The target is the ribosomal subunit interface protein from Chitinophagaceae.

Target sequence: MAFRFESMIIEIHAPHSEVNESILKPVKEKVLSFSHLIKDVVKAEIILREDATASPQESKVCEIRLTLYGDCLFVHRRSGSFNESACLAVDELERAVLLQAKLQHGLPDQITSTVKV

Starting minibinder sequence: GVSLPVTYEVEGYTVEASYSDKERYARLSVYDEDGELIKRLEGFEIRNGEYYDNFNNEELEVDTEEEALEEFLRRGRRFVRRFLRRLRRRLRRR

Computed backbone of the complex, before any changes:
Amino acid sequence: MAFRFESMIIEIHAPHSEVNESILKPVKEKVLSFSHLIKDVVKAEIILREDATASPQESKVCEIRLTLYGDCLFVHRRSGSFNESACLAVDELERAVLLQAKLQHGLPDQITSTVKV
Amino acid sequence: GVSLPVTYEVEGYTVEASYSDKERYARLSVYDEDGELIKRLEGFEIRNGEYYDNFNNEELEVDTEEEALEEFLRRGRRFVRRFLRRLRRRLRRR
Repeated sequence: MAFRFESMIIEIHAPHSEVNESILKPVKEKVLSFSHLIKDVVKAEIILREDATASPQESKVCEIRLTLYGDCLFVHRRSGSFNESACLAVDELERAVLLQAKLQHGLPDQITSTVKV
Repeated sequence: GVSLPVTYEVEGYTVEASYSDKERYARLSVYDEDGELIKRLEGFEIRNGEYYDNFNNEELEVDTEEEALEEFLRRGRRFVRRFLRRLRRRLRRR
């Protein structure tokens, strides 16, 4: 029997926008993988929205909010397509996640395992 | 009033508040004593009538861009203080 590995909730919010499932699957998989890089991830919210007031080249917006215990990461990117915006946003989120991981692992392992206060 | 960019210190760390590449969003960058970037916050919208805190998923209760900027700096400083206290607690647990 295989145990499910999903430790975070992933929500997608795409009101009034066309969303292609083929775009969403690799994005969701990449975002889910970040829970292996940093601790305490609770939820990821992927927001796909269209900004009708922007030029076509800047009208497809992807925002990603990653909620941790006591912390939060937020990234955003715009382009002419949701696929490109999502990929760009995930790349930016990965950079933020790696910086967060550096903070979590830049301390000696003994600090987190030996004392609580 | 206040205009970006600004630089200030919180508990010995340097914080730079600036506009991001897209001027709607504002950014806080936290640097340690060696000048290394240790945290970046880019989830506040503070211009063009869009006053929003994307970290807490809530509108800023302000009426002007100047008020939004002030609220951004206040919330950002509070976030940075909380973040640094957690970091320092981990350092003290050796």

All structures and binding outcomes described here are computer predictions, not measurements.

Trial 1 introduces E42S+N54L+R93V, and the predicted outcome for engagement of the target is a loss. In the starting binder, loop residues Glu42 and Asn54 rest against target strand residues His76 and Phe74, respectively, while helix residue Arg93 only grazes the target. The variant cannot be placed reliably, so its contacts offer no explanation. The starting design is retained.

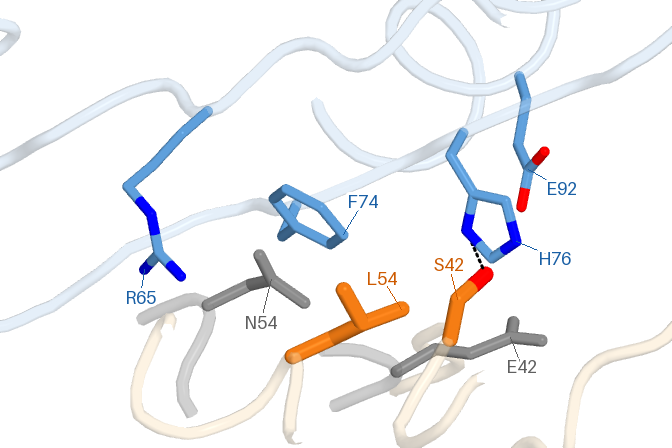
N54L and E42S near target Arg65, Phe74, His76 and Glu92, with old side chains gray, new ones orange and target residues blue. Here and below, any dashes link polar atoms that lie close in one sampled model; the discussion ignores those that don't recur across predictions.

In trial 2, F79R+R89E is expected to strengthen the complex. On the binder helix, Phe79 lies against target Asp71, whereas Arg79 only brushes target Asp71 and Cys72. Binder position 89 has no lasting contact in either form, and binder Glu45 gains a salt bridge to target Arg49. A positive charge plausibly suits the nearby aspartate better than an aromatic ring does, although this trial does not separate the mutations. Both are carried forward.

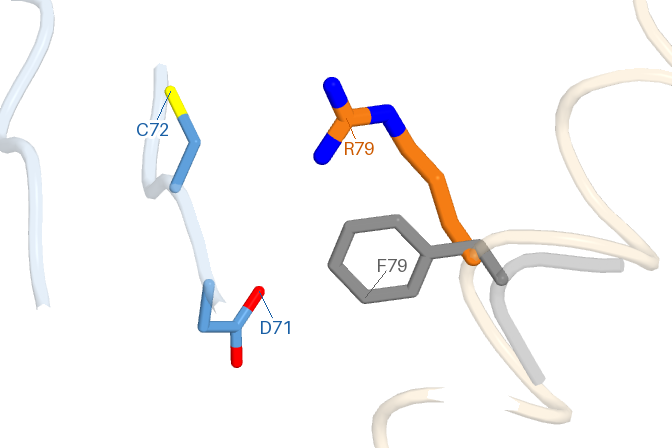
F79R beside target Asp71 and Cys72.

When E42D is introduced into the best design so far in trial 3, predicted binding is weakened. The shorter loop side chain keeps a negative charge near target Glu92, and binder Asp21 loses contact with target His76. Shortening the acid may disturb the local fit without relieving repulsion. The mutation is discarded.

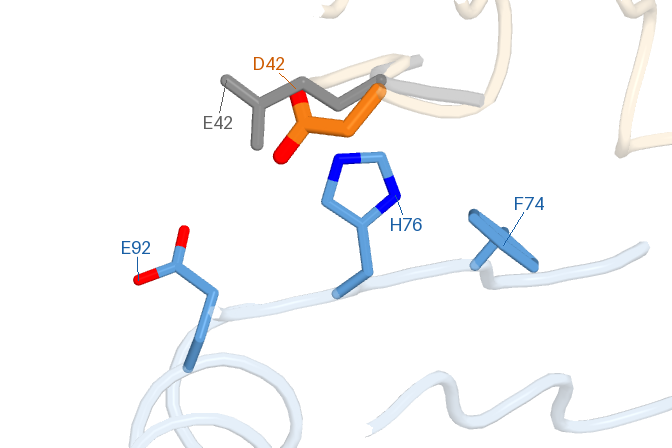
E42D with target Phe74, His76 and Glu92.

The I38L+N54I+F55I variant of trial 4 is a weaker predicted binder than the best design so far. Binder Ile54 preserves the backbone hydrogen bond to target Arg65 and the contact with target Phe74. However, Leu38 on the binder's fourth strand sits more loosely against target Leu103 than isoleucine does, and binder loop position 55 no longer packs against target Phe74. Poorer hydrophobic packing may outweigh the contacts gained elsewhere, and the set is dropped.

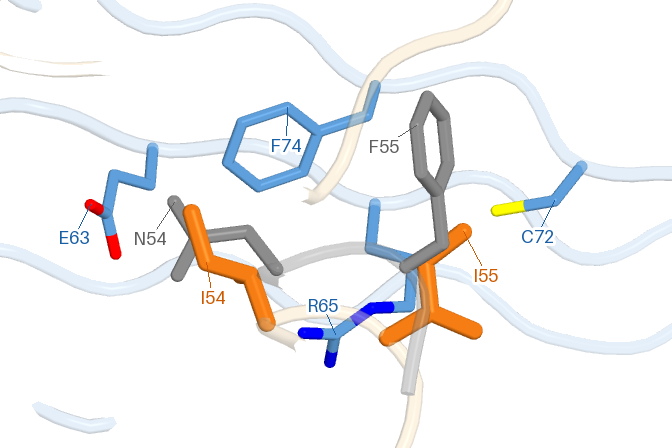
N54I and F55I with target Glu63, Arg65, Cys72 and Phe74.

For Y25R+I38V+N54G in trial 5, the computed outcome is a large loss. Beforehand, binder Tyr25, Ile38 and Asn54 contact target His76, Leu103 and Phe74, respectively; afterwards, no dependable binding arrangement emerges. Losing a ring, trimming a hydrophobic group and making a loop more flexible could each contribute. None is kept.

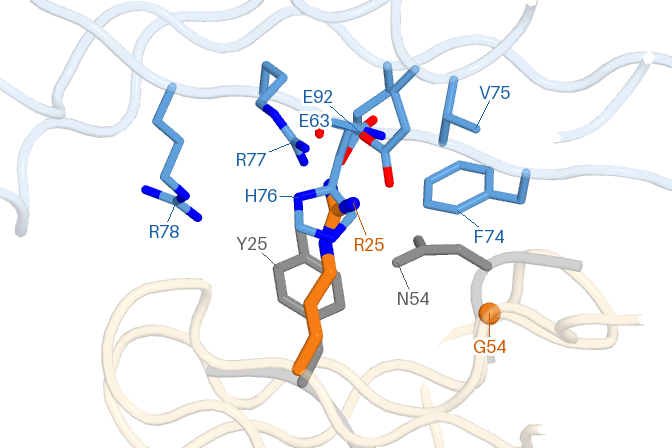
Y25R and N54G laid onto the earlier design's pose, near target Glu63, Phe74, His76 and Arg78.

In trial 6, R24Q is expected to weaken the complex. Arg24, on the binder's third strand, lies against target Arg78 despite their shared charge. Glutamine hardly reaches that residue, and the binder shifts, bringing its Tyr25 to target Arg77. The long arginine's packing appears to be worth more than the repulsion costs, and it stays.

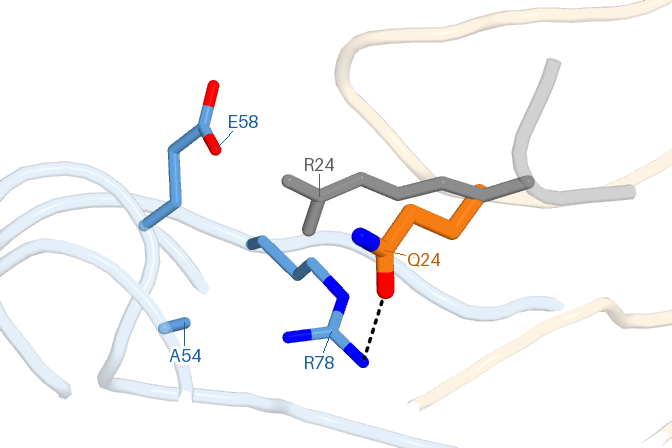
R24Q with target Ala54, Glu58 and Arg78.

When trial 7 introduces R24Y+K39Y, modelled binding is greatly weakened. Binder Tyr24 still contacts target Arg78 and adds a hydrogen bond to target Glu58. On the binder's fourth strand, Lys39 has a salt bridge to target Asp71 and a hydrogen bond to target Gln100, whereas Tyr39 only hydrogen-bonds to the aspartate. Removing positive charges near target acids may explain the loss. The pair is discarded.

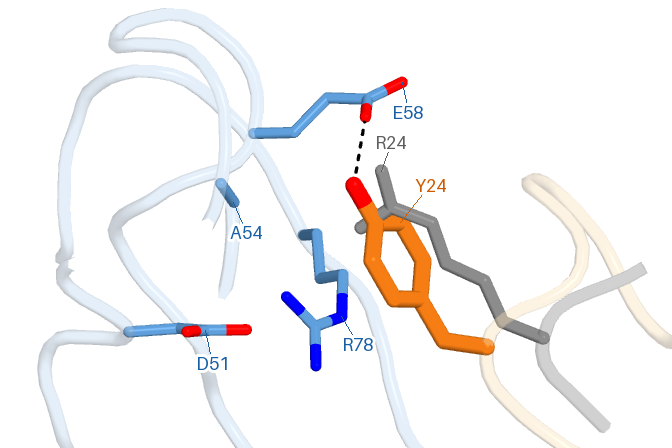
R24Y with target Asp51, Ala54, Glu58 and Arg78.

The E45A+N54P+R79F variant of trial 8 is predicted to bind more weakly than the best design so far. Binder Ala45 gives up the salt bridge to target Arg49, Pro54 preserves its position's contacts, and Phe79 settles against target Cys72. The binder moves, losing the packing of its Arg24 on target Arg78 and its Phe55 on target Phe74. These losses may account for the result, but no single mutation can be blamed, and none is retained.

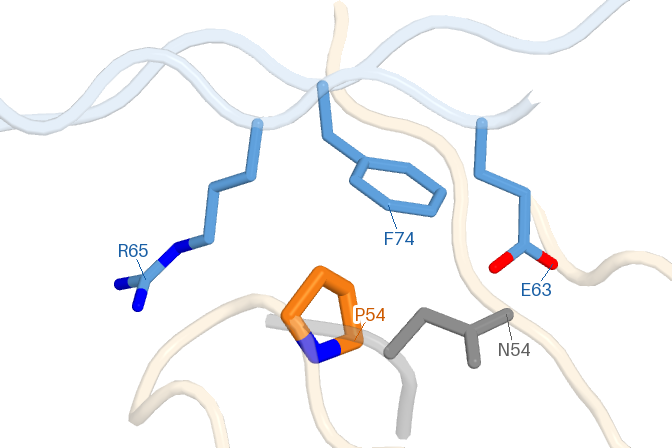
N54P with target Glu63, Arg65 and Phe74.

In trial 9, the predicted outcome of I38Y is a large loss of engagement. Tyrosine contacts target Leu103 as isoleucine does, but the binder shifts and its Glu23 meets target residues His76 to Arg78. The contacts do not explain so large an effect, though a polar hydroxyl may be poorly accommodated beside the target helix's leucines. The mutation is dropped.

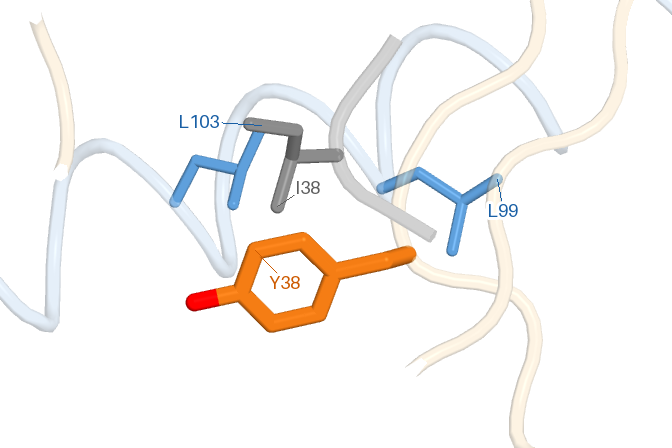
I38Y beside target Leu99 and Leu103.

In trial 10, K39S+F83R+R94S is expected to strengthen the complex. Binder Ser39 surrenders the lysine's bonds to target Asp71 and Gln100, and binder Ser94 lets go of target His105 and Gly106. On the binder helix, where Phe83 only grazes target Leu103, Arg83 packs against that leucine, forms a salt bridge to target Asp71 and hydrogen-bonds to the backbone of target Cys72. In the shifted pose, the arginine seems to take over the lysine's charge pairing, although its contribution is not isolated. All three mutations are carried forward.

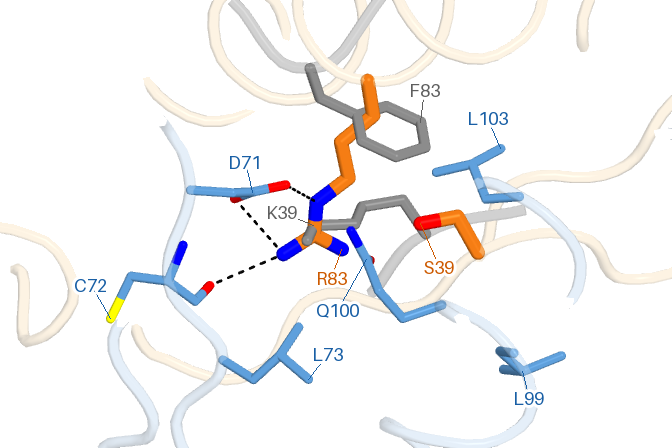
F83R and K39S with target Asp71, Cys72, Gln100 and Leu103.

When E23D+Y25S+R83F enters the best design so far in trial 11, predicted binding falls sharply. Binder Asp23 gains a salt bridge to target Arg77, and binder Ser25 hydrogen-bonds to target His76. Binder Phe83 keeps contact with target Leu103 but lacks the arginine's bonds to target Asp71 and Cys72. The new polar contacts apparently cannot replace those bonds and the tyrosine ring, and the set is discarded.

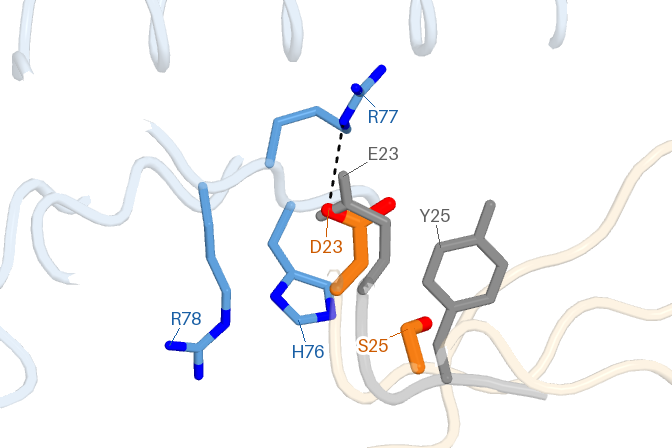
E23D and Y25S with target His76, Arg77 and Arg78.

The I38F variant of trial 12 is a stronger predicted binder than the best design so far. By this stage, binder Ile38 only skims target Leu99 and Leu103, whereas phenylalanine packs against the latter. A larger nonpolar group probably fills the space better. The contrast with tyrosine fits a penalty for the hydroxyl, although the surrounding binder sequence also differs between the two trials. I38F is carried forward.

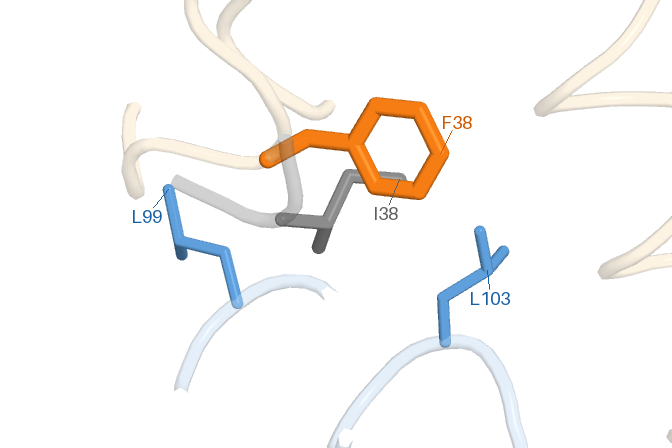
I38F beside target Leu99 and Leu103.

For Y25D+E42H+N57D in trial 13, the modelled outcome is a loss. Binder Asp25 adds a hydrogen bond to target His76, and binder Asp57 stays against target Arg65. Binder His42 trades a salt bridge with target Arg77 for packing against target Phe74 and His76 and a hydrogen bond to target Glu92. The pose shifts, and binder Phe55 leaves target Cys72. The lost ring and charge pairing may matter, but the contacts give no clear cause. The set is not kept.

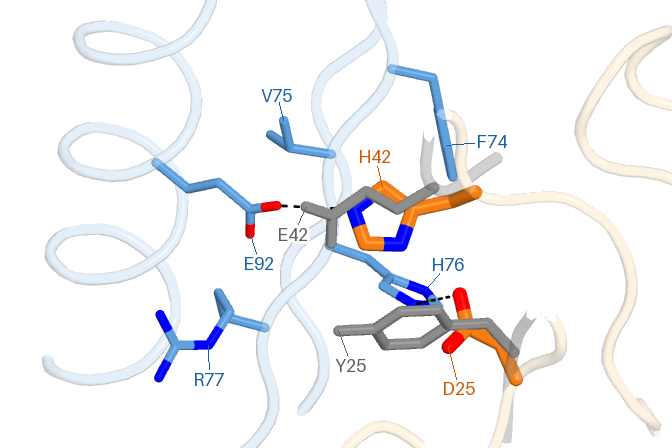
E42H and Y25D with target Phe74, His76, Arg77 and Glu92.

In trial 14, R79G is expected to weaken the complex greatly. Binder Arg79 now forms a salt bridge to target Asp71, and glycine offers no stable contact in its place. Binder Phe55 also disengages from target Phe74. The missing charge pair is a likely cause, perhaps compounded by glycine's tendency to destabilize helices. The arginine is retained.

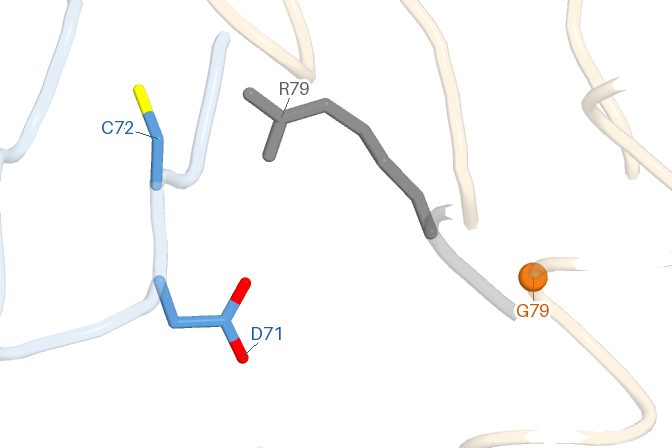
R79G beside target Asp71 and Cys72.

When trial 15 introduces E23R+L37N+R79K, computed binding is much weaker. The mutations reverse a binder loop charge near target Arg78, put a polar group where leucine meets target Leu99, and alter a salt-bridge partner of target Asp71. Each could be unfavorable, but the variant's placement is too uncertain to tell. All are discarded.

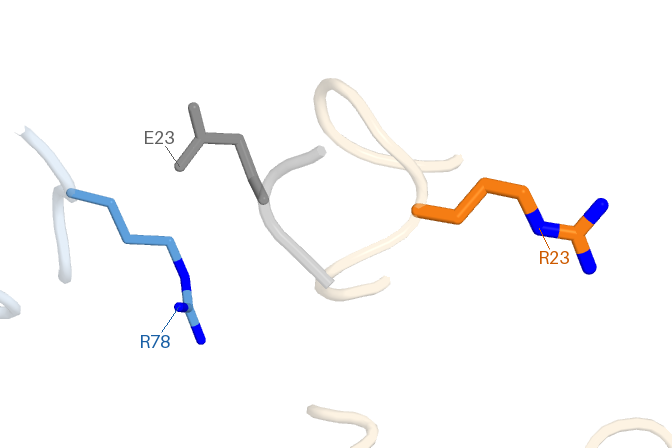
E23R laid onto the earlier design's pose, near target Arg78.

The R79Q+R86H variant of trial 16 is predicted to bind far more weakly than the best design so far. Neutral Gln79 on the binder loses the salt bridge to target Asp71. Binder His86 engages the target loop from Tyr69 to Asp71 more closely than arginine does, but binder Arg83 and Arg90 lose contacts with target Leu103. Closer loop contact seemingly fails to offset these losses, and the pair is dropped.

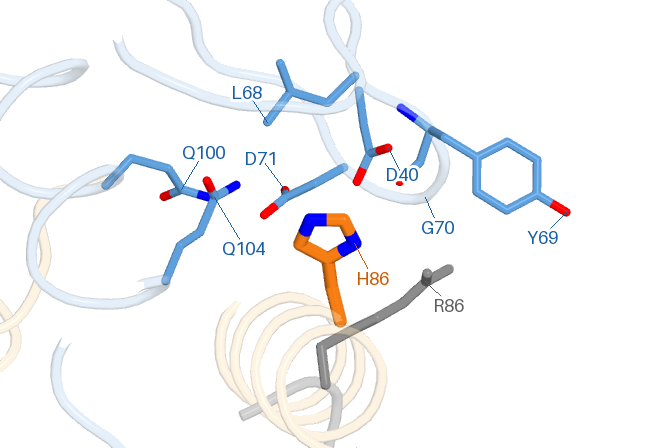
R86H, with the old binder laid onto the new pose, near target Tyr69, Gly70 and Asp71.

In trial 17, the predicted outcome of R79F alone is a large loss. The restored phenylalanine scarcely meets target Asp71, and binder Arg83 loses its hold on target Cys72 and Leu103. A new salt bridge from binder Arg86 to the same aspartate does not compensate. Together with the glycine result, this suggests that binder position 79 needs arginine's charge and geometry more than bulk. The mutation is discarded.

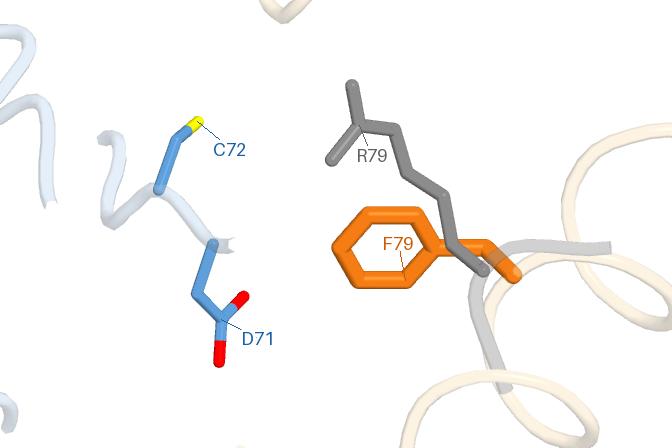
R79F beside target Asp71 and Cys72.

In trial 18, E45Q is expected to strengthen the complex. Binder loop residue Glu45 lies near the like-charged target Glu63, whereas glutamine is neutral and lightly touches target Arg49. Binder Asp21 gains a salt bridge to target Arg78 and contact with target His76, and binder Tyr25 hydrogen-bonds to target Arg49. Relief of repulsion is a plausible reason. Alanine also removes this charge in trial 8, but there the acid is paired with target Arg49 and other mutations confound the comparison. E45Q is carried forward.

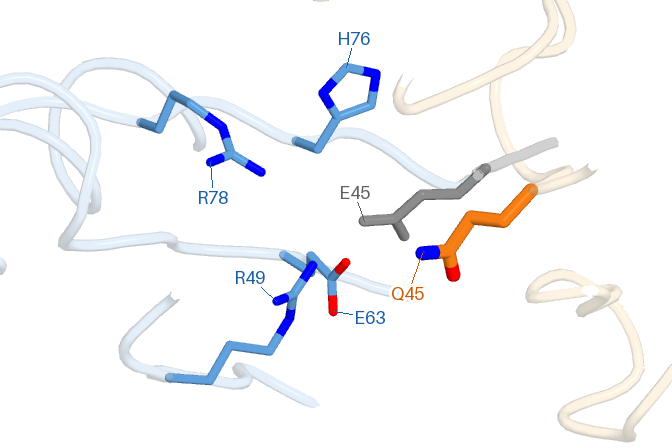
E45Q with target Arg49, Glu63, His76 and Arg78.

The best design overall carries I38F+K39S+E45Q+F79R+F83R+R89E+R94S and is predicted to bind far better than the start, with a confidently modelled interface.

Final sequence: GVSLPVTYEVEGYTVEASYSDKERYARLSVYDEDGELFSRLEGFQIRNGEYYDNFNNEELEVDTEEEALEEFLRRGRRRVRRRLRRLRERLRRS

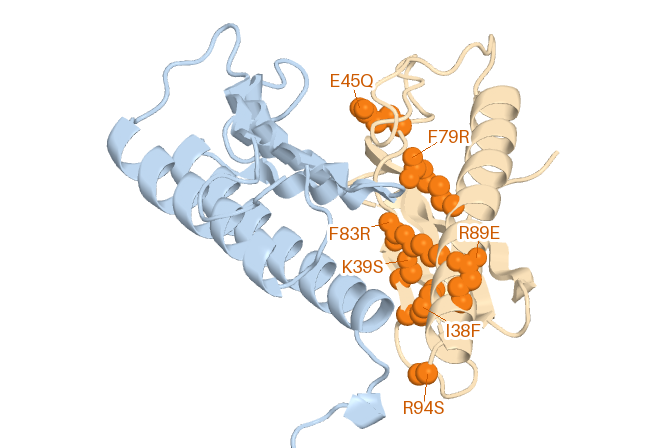
The whole final complex, with the target pale blue, the binder pale orange and side chains that differ from the start as orange spheres.

Against this target, the predictions favor arginines at binder helix positions 79 and 83, both paired with target Asp71. Single mutations support Arg79, whereas the case for Arg83 rests on combined changes. They also favor a nonpolar ring at binder position 38 against target Leu103, and neutral glutamine at binder position 45 near target Glu63. Binder Arg24, against target Arg78, and Glu42, against target His76, each outperform a shorter replacement.

On less direct evidence, the predictions favor keeping binder Tyr25 on target His76, binder Asn54 and Phe55 on target Phe74, and binder Leu37 on target Leu99. They disfavor tyrosine at binder position 38, uncharged residues at binder position 79, and combinations that strip the aromatic rings from binder positions 25 or 55, even when new polar contacts appear.